A tyrosine stands on a helix of this target, a flavodoxin domain-containing protein from Psychrosphaera, offering a broad aromatic face to a binder. Around it lie a threonine-rich loop, a loop bearing a histidine, and many acidic side chains. Our binder is a helical minibinder of 76 residues. Nothing here comes from the lab: the structures and the effect of every change are computed predictions.

Target sequence: MIYIYVGTETGTAEYVADELIDVLNEHDLAHQLVENDELPDVNNGDIWLFCTSTHGAGEVPNNLKPIYNMLLSKDSLEGLKHLVIGLGDSSYDTFCHAAKAIHTTLINKGSASVSEPILADAMSDELPEDLIIPQFNALISDLS

Starting binder: MSAIAKAVSKFLKELEEKAEKGLTEEEAIEAIEELMAVVREILKALGDKKLLKQLEKQIDASYRKIREIIEKRENQ

Backbone model:
């Protein structure tokens, strides 16, 4: 099962997550968008997919903060896989800090990443989904 | 400047004025998300990725300004 968590302030990360869901549906991959402040029990073969922007000073967006605090309190996430997708702006010192913090926390708790975080920079001339979705498609066989 | 770009600029200016006058951060987020969704839908349908990218940056920058206004107001 792929569990999807979205952190957003202006709706862009949510839009990217909708595009990710379209890709998952095209490949018949089971998934659930998690809209409450709950972490599922870790089962072997589960993947936690995080798609998040970075709040002002490098923080996790407010709607994702409860989940991030739960991650920090976990003793172990061994057996879990994850993938982190981050949106940021390289004109700020805090570029993708939320995504990087989530990724580092998951790694430190024993989760295995499907790949390095996929990052989109607002300073690019490309739309964030145009940067992210091709890389996500390239990983689709690793999500099954 | 396209009619869409003018409408976005007008909406953002009015939202900034409301931020001075008691708009909450939650209300600002909701308005910004709705604006972004509408702009994205229209400009993706028109295939104008360049204008969409431009307006996304403008909306994001305006949201940061609105947050600063609200925070300053609440700290007084």
């Amino acid at each position: 099962m792929i569990y999807i968590y979205v952190g957003t302030e202006t709706g862009t990360a949510e839009y990217v997550a909708d595009e990710l869901i379209d890709v998952l549906n095209e490949h018949d991959l089971a998934h659930q968008l998690v809209e409450n402040d709950e972490l599922p029990d870790v089962n072997n073969g589960d993947i936690w997919l995080f798609c998040t922007s970075t709040h002002g000073a490098g923080e996790v967006p407010n709607n994702l903060k409860p989940i991030y605090n739960m991650l920090l309190s976990k003793d172990s996430l061994e057996g879990l896989k994850h993938l982190v997708i981050g949106l940021g702006d390289s004109s700020y010192d805090t570029f993708c800090h939320a995504a990087k913090a989530i990724h580092t926390t998951l790694i430190n708790k024993g989760s295995a990443s499907v790949s390095e975080p996929i990052l989109a920079d607002a300073m690019s001339d490309e739309l964030p989904e145009d940067l992210i979705i091709p890389q996500f498609n390239a990983l689709i066989s690793d999500l099954s | 400047m396209s009619a869409i770009a003018k409408a976005v600029s007008k909406f953002l200016k009015e939202l900034e004025e409301k931020a001075e006058k008691g708009l909450t951060e939650e209300e600002a987020i909701e308005a910004i998300e709705e604006l972004m969704a509408v702009v994205r839908e229209i400009l993706k349908a028109l295939g104008d990725k360049k204008l969409l990218k431009q307006l996304e940056k403008q909306i994001d920058a305006s949201y940061r300004k609105i947050r600063e206004i609200i925070e300053k107001r609440e700290n007084q």

The binder meets the target with its second and third helices. Each trial alters the parent sequence, meaning the best design so far, and is compared with it.

## Trial 1: M36I

It seems from the prediction that the M36I variant binds about as strongly as the parent sequence. The binder's Met36, on helix 2, only grazes target Thr10 and Thr12. Isoleucine brushes these and Tyr15 just as lightly, probably too lightly to matter. The change is not kept.

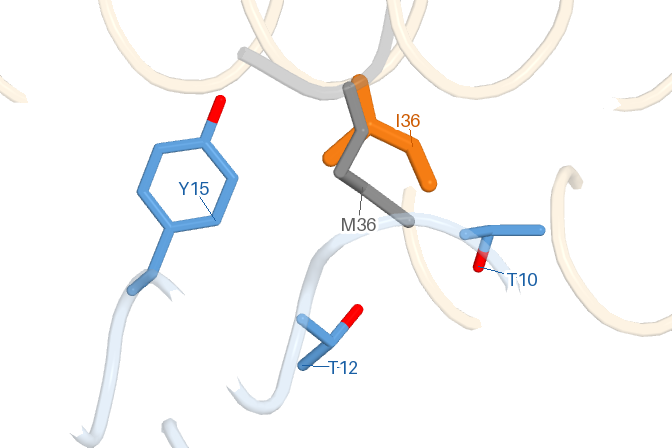
M36I near Thr10, Thr12 and Tyr15, with the old side chain gray, the new one orange and target residues blue. Throughout, dashed lines are the polar contacts of just the one model drawn; the discussion ignores those that don't recur across predictions.

## Trial 2: K44F

For K44F, predicted binding is lower. The binder's Lys44, on helix 2, lies against target Tyr15 and forms a salt bridge with Glu129. With phenylalanine, the complex cannot be modelled reliably. A ring cannot pair with an acid as lysine does, which may explain the loss. Lysine stays.

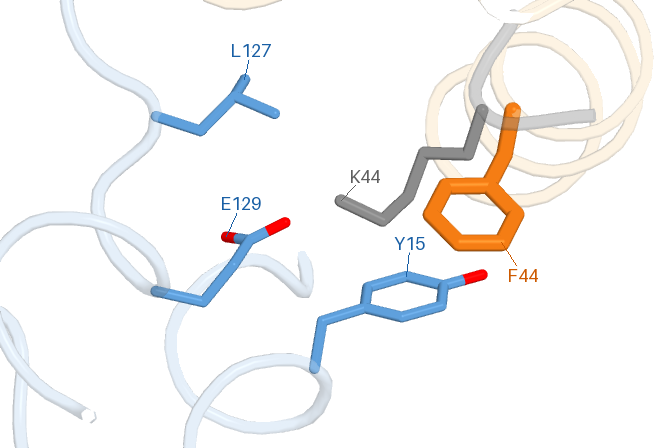
K44F with target Tyr15, Leu127 and Glu129.

## Trial 3: Y63F

After Y63F, the binder is expected to match the parent sequence in affinity. Both rings rest against target Glu9 and Thr10 from helix 3, so the tyrosine hydroxyl appears dispensable in this design. With nothing gained, tyrosine remains.

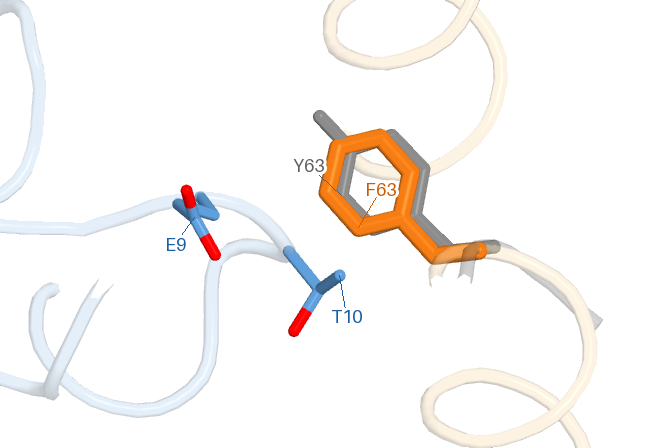
Y63F with target Glu9 and Thr10.

## Trial 4: I29Y and I32Q

If I29Y and I32Q are applied, predicted binding falls steeply. On the binder's helix 2, Ile29 skims target Glu9 and Ile32 leans on Thr10. The variant has no dependable placement. A bulky ring or the loss of a nonpolar contact could be responsible, and both changes are dropped.

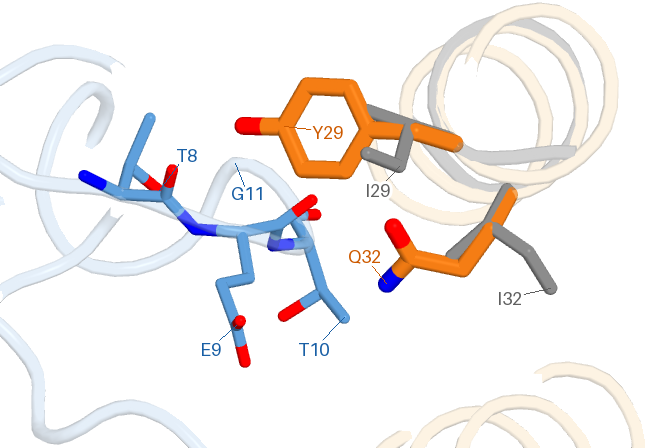
I29Y and I32Q laid onto the earlier design's pose, by target Glu9 and Thr10.

## Trial 5: M36L and L52F

M36L with L52F leaves predicted affinity badly compromised. The binder's Met36 has little contact, while Leu52, on helix 3, sits against target Leu127. Phenylalanine might crowd that leucine pairing, but the variant's position is too uncertain to tell, and neither change is tested alone. The parent sequence stands.

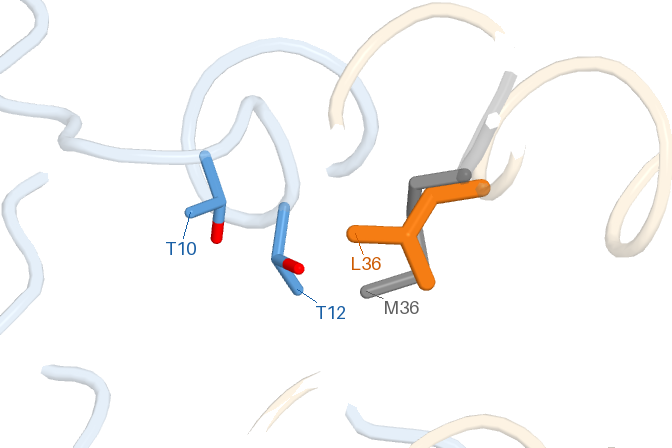
M36L with target Thr10 and Thr12.

## Trial 6: E25L and I29M

Against this target, E25L and I29M make for a much better predicted binder. On helix 2, Glu25 grazes target His55 and Asn62, and leucine grazes only Asn62. Met29 settles against target Glu9, which isoleucine hardly reached.

Helix 3 adjusts too. The binder's Tyr63 gains a hydrogen bond to Glu9, and Asp60 switches its bond from Thr10 to His55, which loses its bond to the binder's Arg67. Methionine's reach and one less negative charge near an acidic target may both help. This becomes the parent sequence.

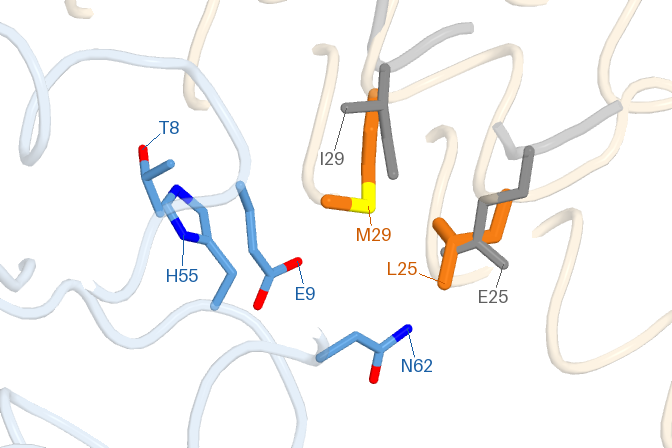
I29M and E25L with target Glu9, His55 and Asn62.

## Trial 7: R64E

The R64E variant seems, as modelled, to bind less strongly than the parent sequence. Arg64, on helix 3, hydrogen-bonds to the backbone of target Thr54 and lies against His55 and Tyr92. Glutamate bonds to His55 and the Gly56 backbone instead, but gives up Thr54 and Tyr92, while the binder's Asp60 loses its bond to His55. A long, positive side chain probably suits this acidic neighborhood better, and arginine stays.

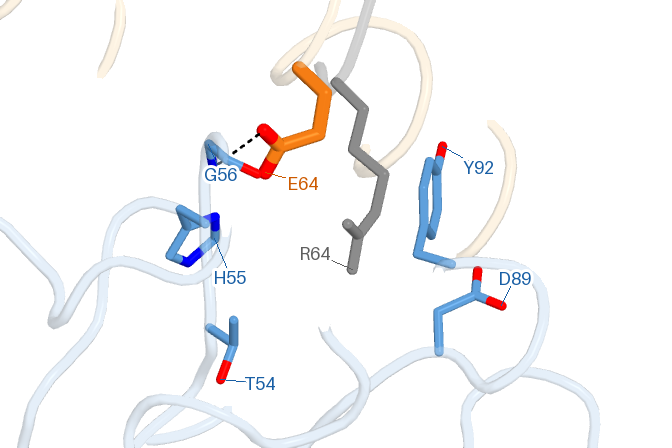
R64E with target Thr54, His55, Gly56 and Tyr92.

## Trial 8: K44G and K57R

For K44G with K57R, computed binding is far lower. Glycine gives up the binder's hold on target Tyr15, which by now includes a hydrogen bond, and on Glu129. On helix 3, Arg57 bonds to the Ala122 backbone and rests on Met123, both only brushed by lysine. Losing Lys44 is the likelier cause, though the pair cannot prove it. Neither is kept.

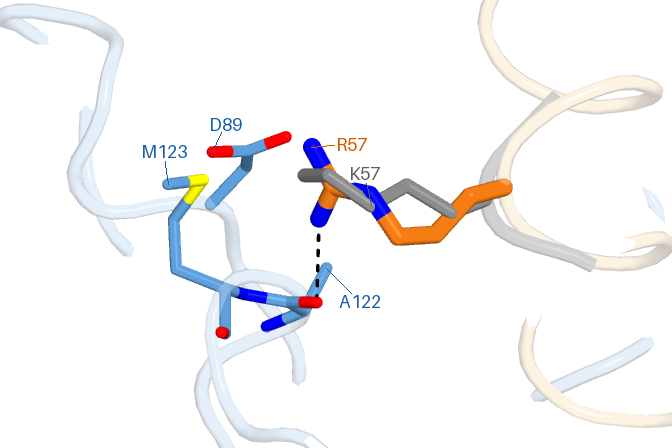
K57R with target Asp89, Ala122 and Met123.

## Trial 9: R40V and R64Q

After R40V and R64Q, the binder shows a large predicted loss in affinity. Arg40, on helix 2, lies along target Tyr15 and pairs with Glu129, while Arg64 holds the His55 loop. Without them, no trustworthy complex emerges. Removing two positive charges facing an acidic surface is a plausible reason, and both arginines remain.

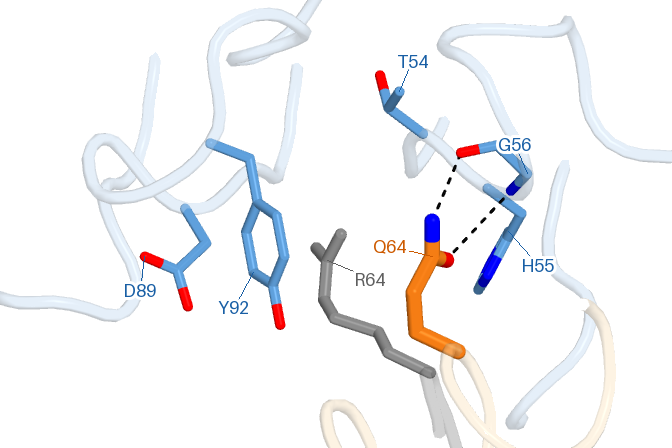
R64Q with target Thr54, His55 and Tyr92.

## Trial 10: E33Q and R40H

If E33Q and R40H are applied, predicted binding stays about flat. On helix 2, Glu33 lies against target Glu9, Thr10 and Gly11. Glutamine lets go of Gly11 but hydrogen-bonds to the Glu9 backbone. His40 keeps the Tyr15 contact without the salt bridge to Glu129, and the binder's Met36 and Ala37 also engage Tyr15. Gains and losses may cancel, and the pair is not adopted.

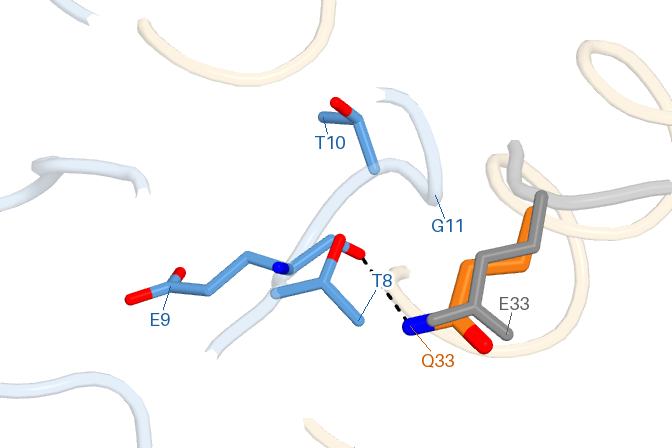
E33Q with target Glu9, Thr10 and Gly11.

## Trial 11: Y63R

Y63R leaves expected affinity severely compromised. The binder's Tyr63 hydrogen-bonds to target Glu9 and nestles against Glu9, Thr10 and His55. The arginine variant cannot be placed with confidence. Since phenylalanine was tolerated earlier, the ring is probably what counts, and tyrosine stays.

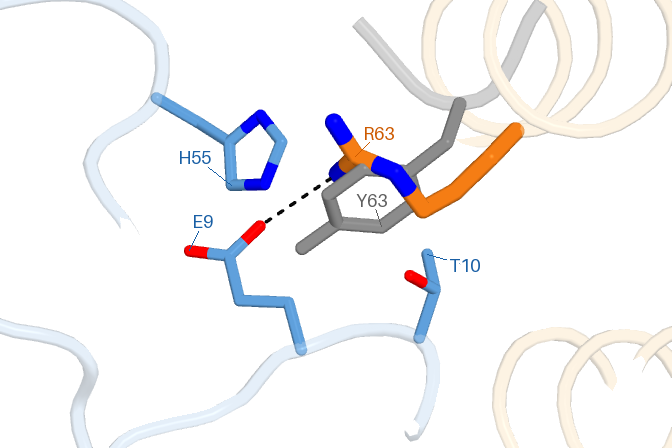
Y63R with target Glu9, Thr10 and His55.

## Trial 12: E56R

E56R makes for a much worse binder in the prediction. Glu56, on helix 3, only skims target Leu127 and Pro128. Arginine reaches Tyr15 and Leu127 and forms a salt bridge with Glu129, but the whole binder sits differently. Those attractive contacts don't explain the drop, which may stem from the altered arrangement. The change is discarded.

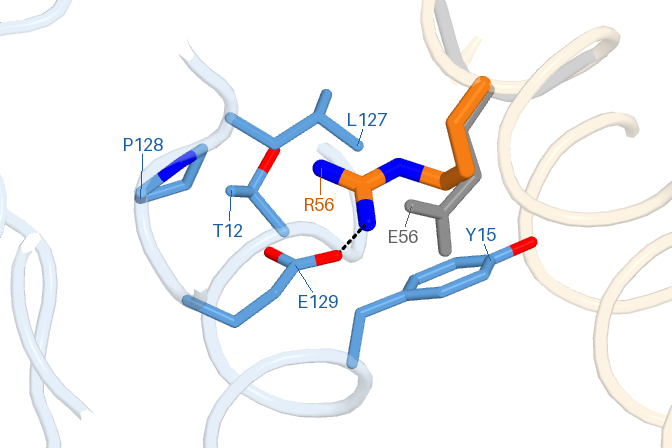
E56R with target Tyr15, Leu127 and Glu129, the old binder laid onto the new pose.

## Trial 13: K44V and L52M

It seems the variant with K44V and L52M binds far less strongly than the parent sequence, as computed. The binder's Met52 preserves the contact with target Leu127, but Val44 makes no lasting contact. Short and uncharged, it cannot span Tyr15 and Glu129, so suspicion again falls on the missing lysine. Both changes are dropped.

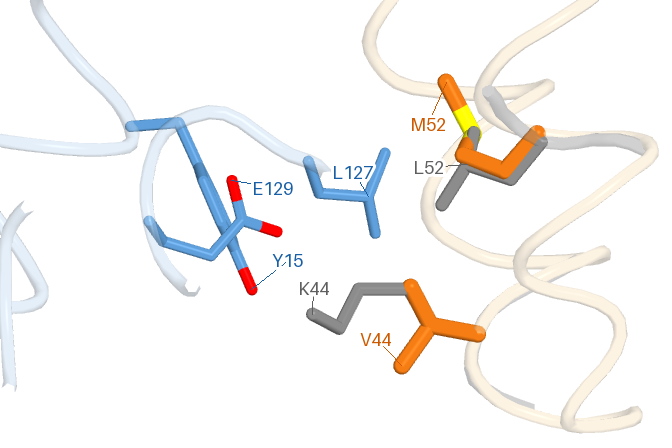
K44V and L52M with target Tyr15, Leu127 and Glu129.

## Trial 14: E33Q and N75A

For E33Q with N75A, predicted binding is higher. The binder's Gln33 again bonds to the backbone of target Glu9 and lies against Glu9 and Thr10, this time with Arg40 intact. An amide can donate a hydrogen bond where glutamate cannot, and it brings no negative charge. Position 75, at the end of helix 3, has no lasting target contact before or after. Glutamine is the likelier contributor, though it is not isolated, and both changes carry forward.

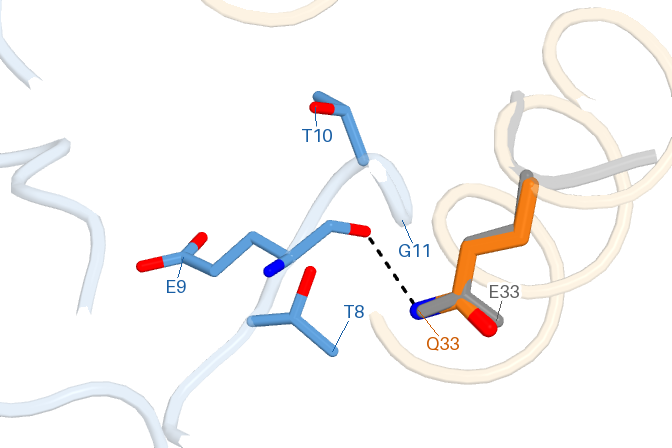
E33Q with target Thr8, Glu9, Thr10 and Gly11.

## Trial 15: R67K

After R67K, the binder shows a predicted gain over the parent sequence. Both side chains, on helix 3, form salt bridges with target Glu9 and Glu59, but lysine rests on His55 where arginine touched Gly56. Elsewhere, the binder's Lys44 settles against Tyr15 and its Glu56 no longer crowds the like-charged Glu129. The slimmer side chain may allow a better overall fit. Lysine joins the parent sequence.

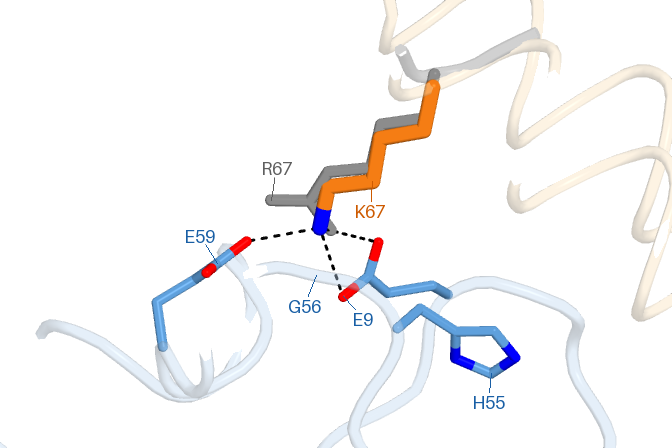
R67K with target Glu9, His55, Gly56 and Glu59.

## Trial 16: D60L

If D60L is applied, binding is expected to go down. Asp60, on helix 3, hydrogen-bonds to target His55 despite sitting near the like-charged Asp89. Leucine removes that repulsion and touches Thr10, but the bond disappears, as does the contact between the binder's Arg64 and His55. Holding the histidine apparently outweighs the repulsion, so aspartate stays.

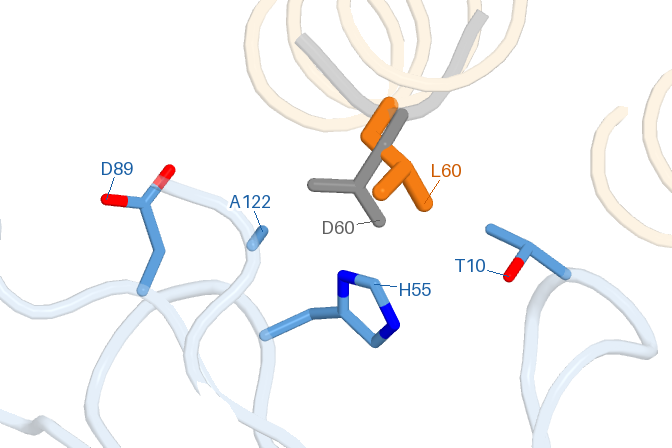
D60L with target Thr10, His55 and Asp89.

## Trial 17: Q33L and K53E

Q33L with K53E leaves predicted affinity heavily compromised, and no reliable complex forms. Leucine cannot make Gln33's bond to target Glu9. The binder's Lys53, on helix 3, bonds to the backbone of Ala122, Ser124 and Glu126, and glutamate would put a negative charge into that acidic loop. Either could hurt, and neither is kept.

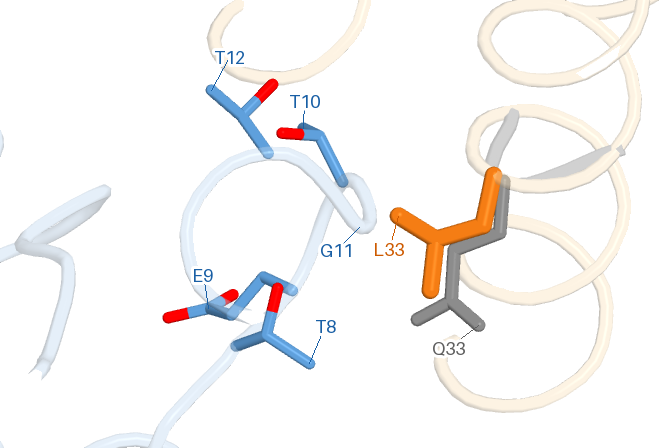
Q33L laid onto the earlier design's pose, by target Glu9, Thr10 and Gly11.

## What this target wants

The best design comes from trial 15 and carries E25L, I29M, E33Q, R67K and N75A. It is predicted to bind far better than the starting binder, with a confidently modelled interface.

Final binder: MSAIAKAVSKFLKELEEKAEKGLTLEEAMEAIQELMAVVREILKALGDKKLLKQLEKQIDASYRKIKEIIEKREAQ

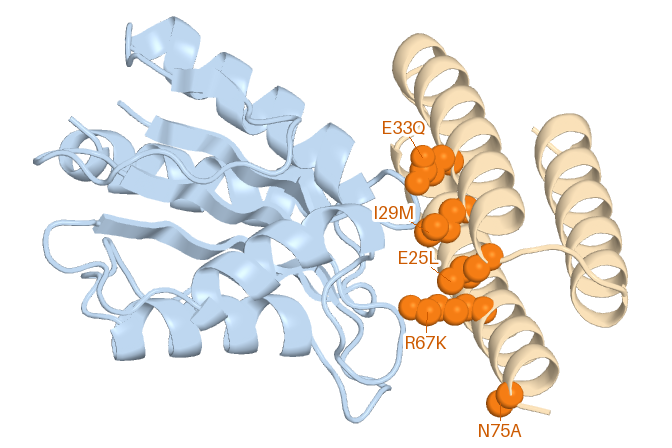
The final complex, with the target pale blue, the binder pale orange and side chains that differ from the start as orange spheres.

The predictions favor long, positive side chains at particular spots. The binder's Lys44 and Arg40 span target Tyr15 and Glu129, with Lys44 faring poorly in every replacement tried. Arg64 holds Thr54, His55 and Tyr92, and Lys67 bridges Glu9 and Glu59. Lys53 grips the backbone from Ala122 to Glu126, while Lys49 pairs with Asp130, though neither is tested alone.

Along the target's Glu9 and Thr10, the predictions favor uncharged partners: an aromatic ring at binder position 63, methionine at 29, isoleucine at 32 and glutamine at 33. The binder's Asp60 supplies a useful hydrogen bond to His55, and its Leu52 a nonpolar partner for Leu127.

They argue against stripping or reversing the binder's well-placed positive charges, and against trading the bond at position 60 for a nonpolar contact. They also warn against adding positive charge just anywhere, since arginine at 56 or 63 is predicted to weaken binding sharply despite the acids nearby.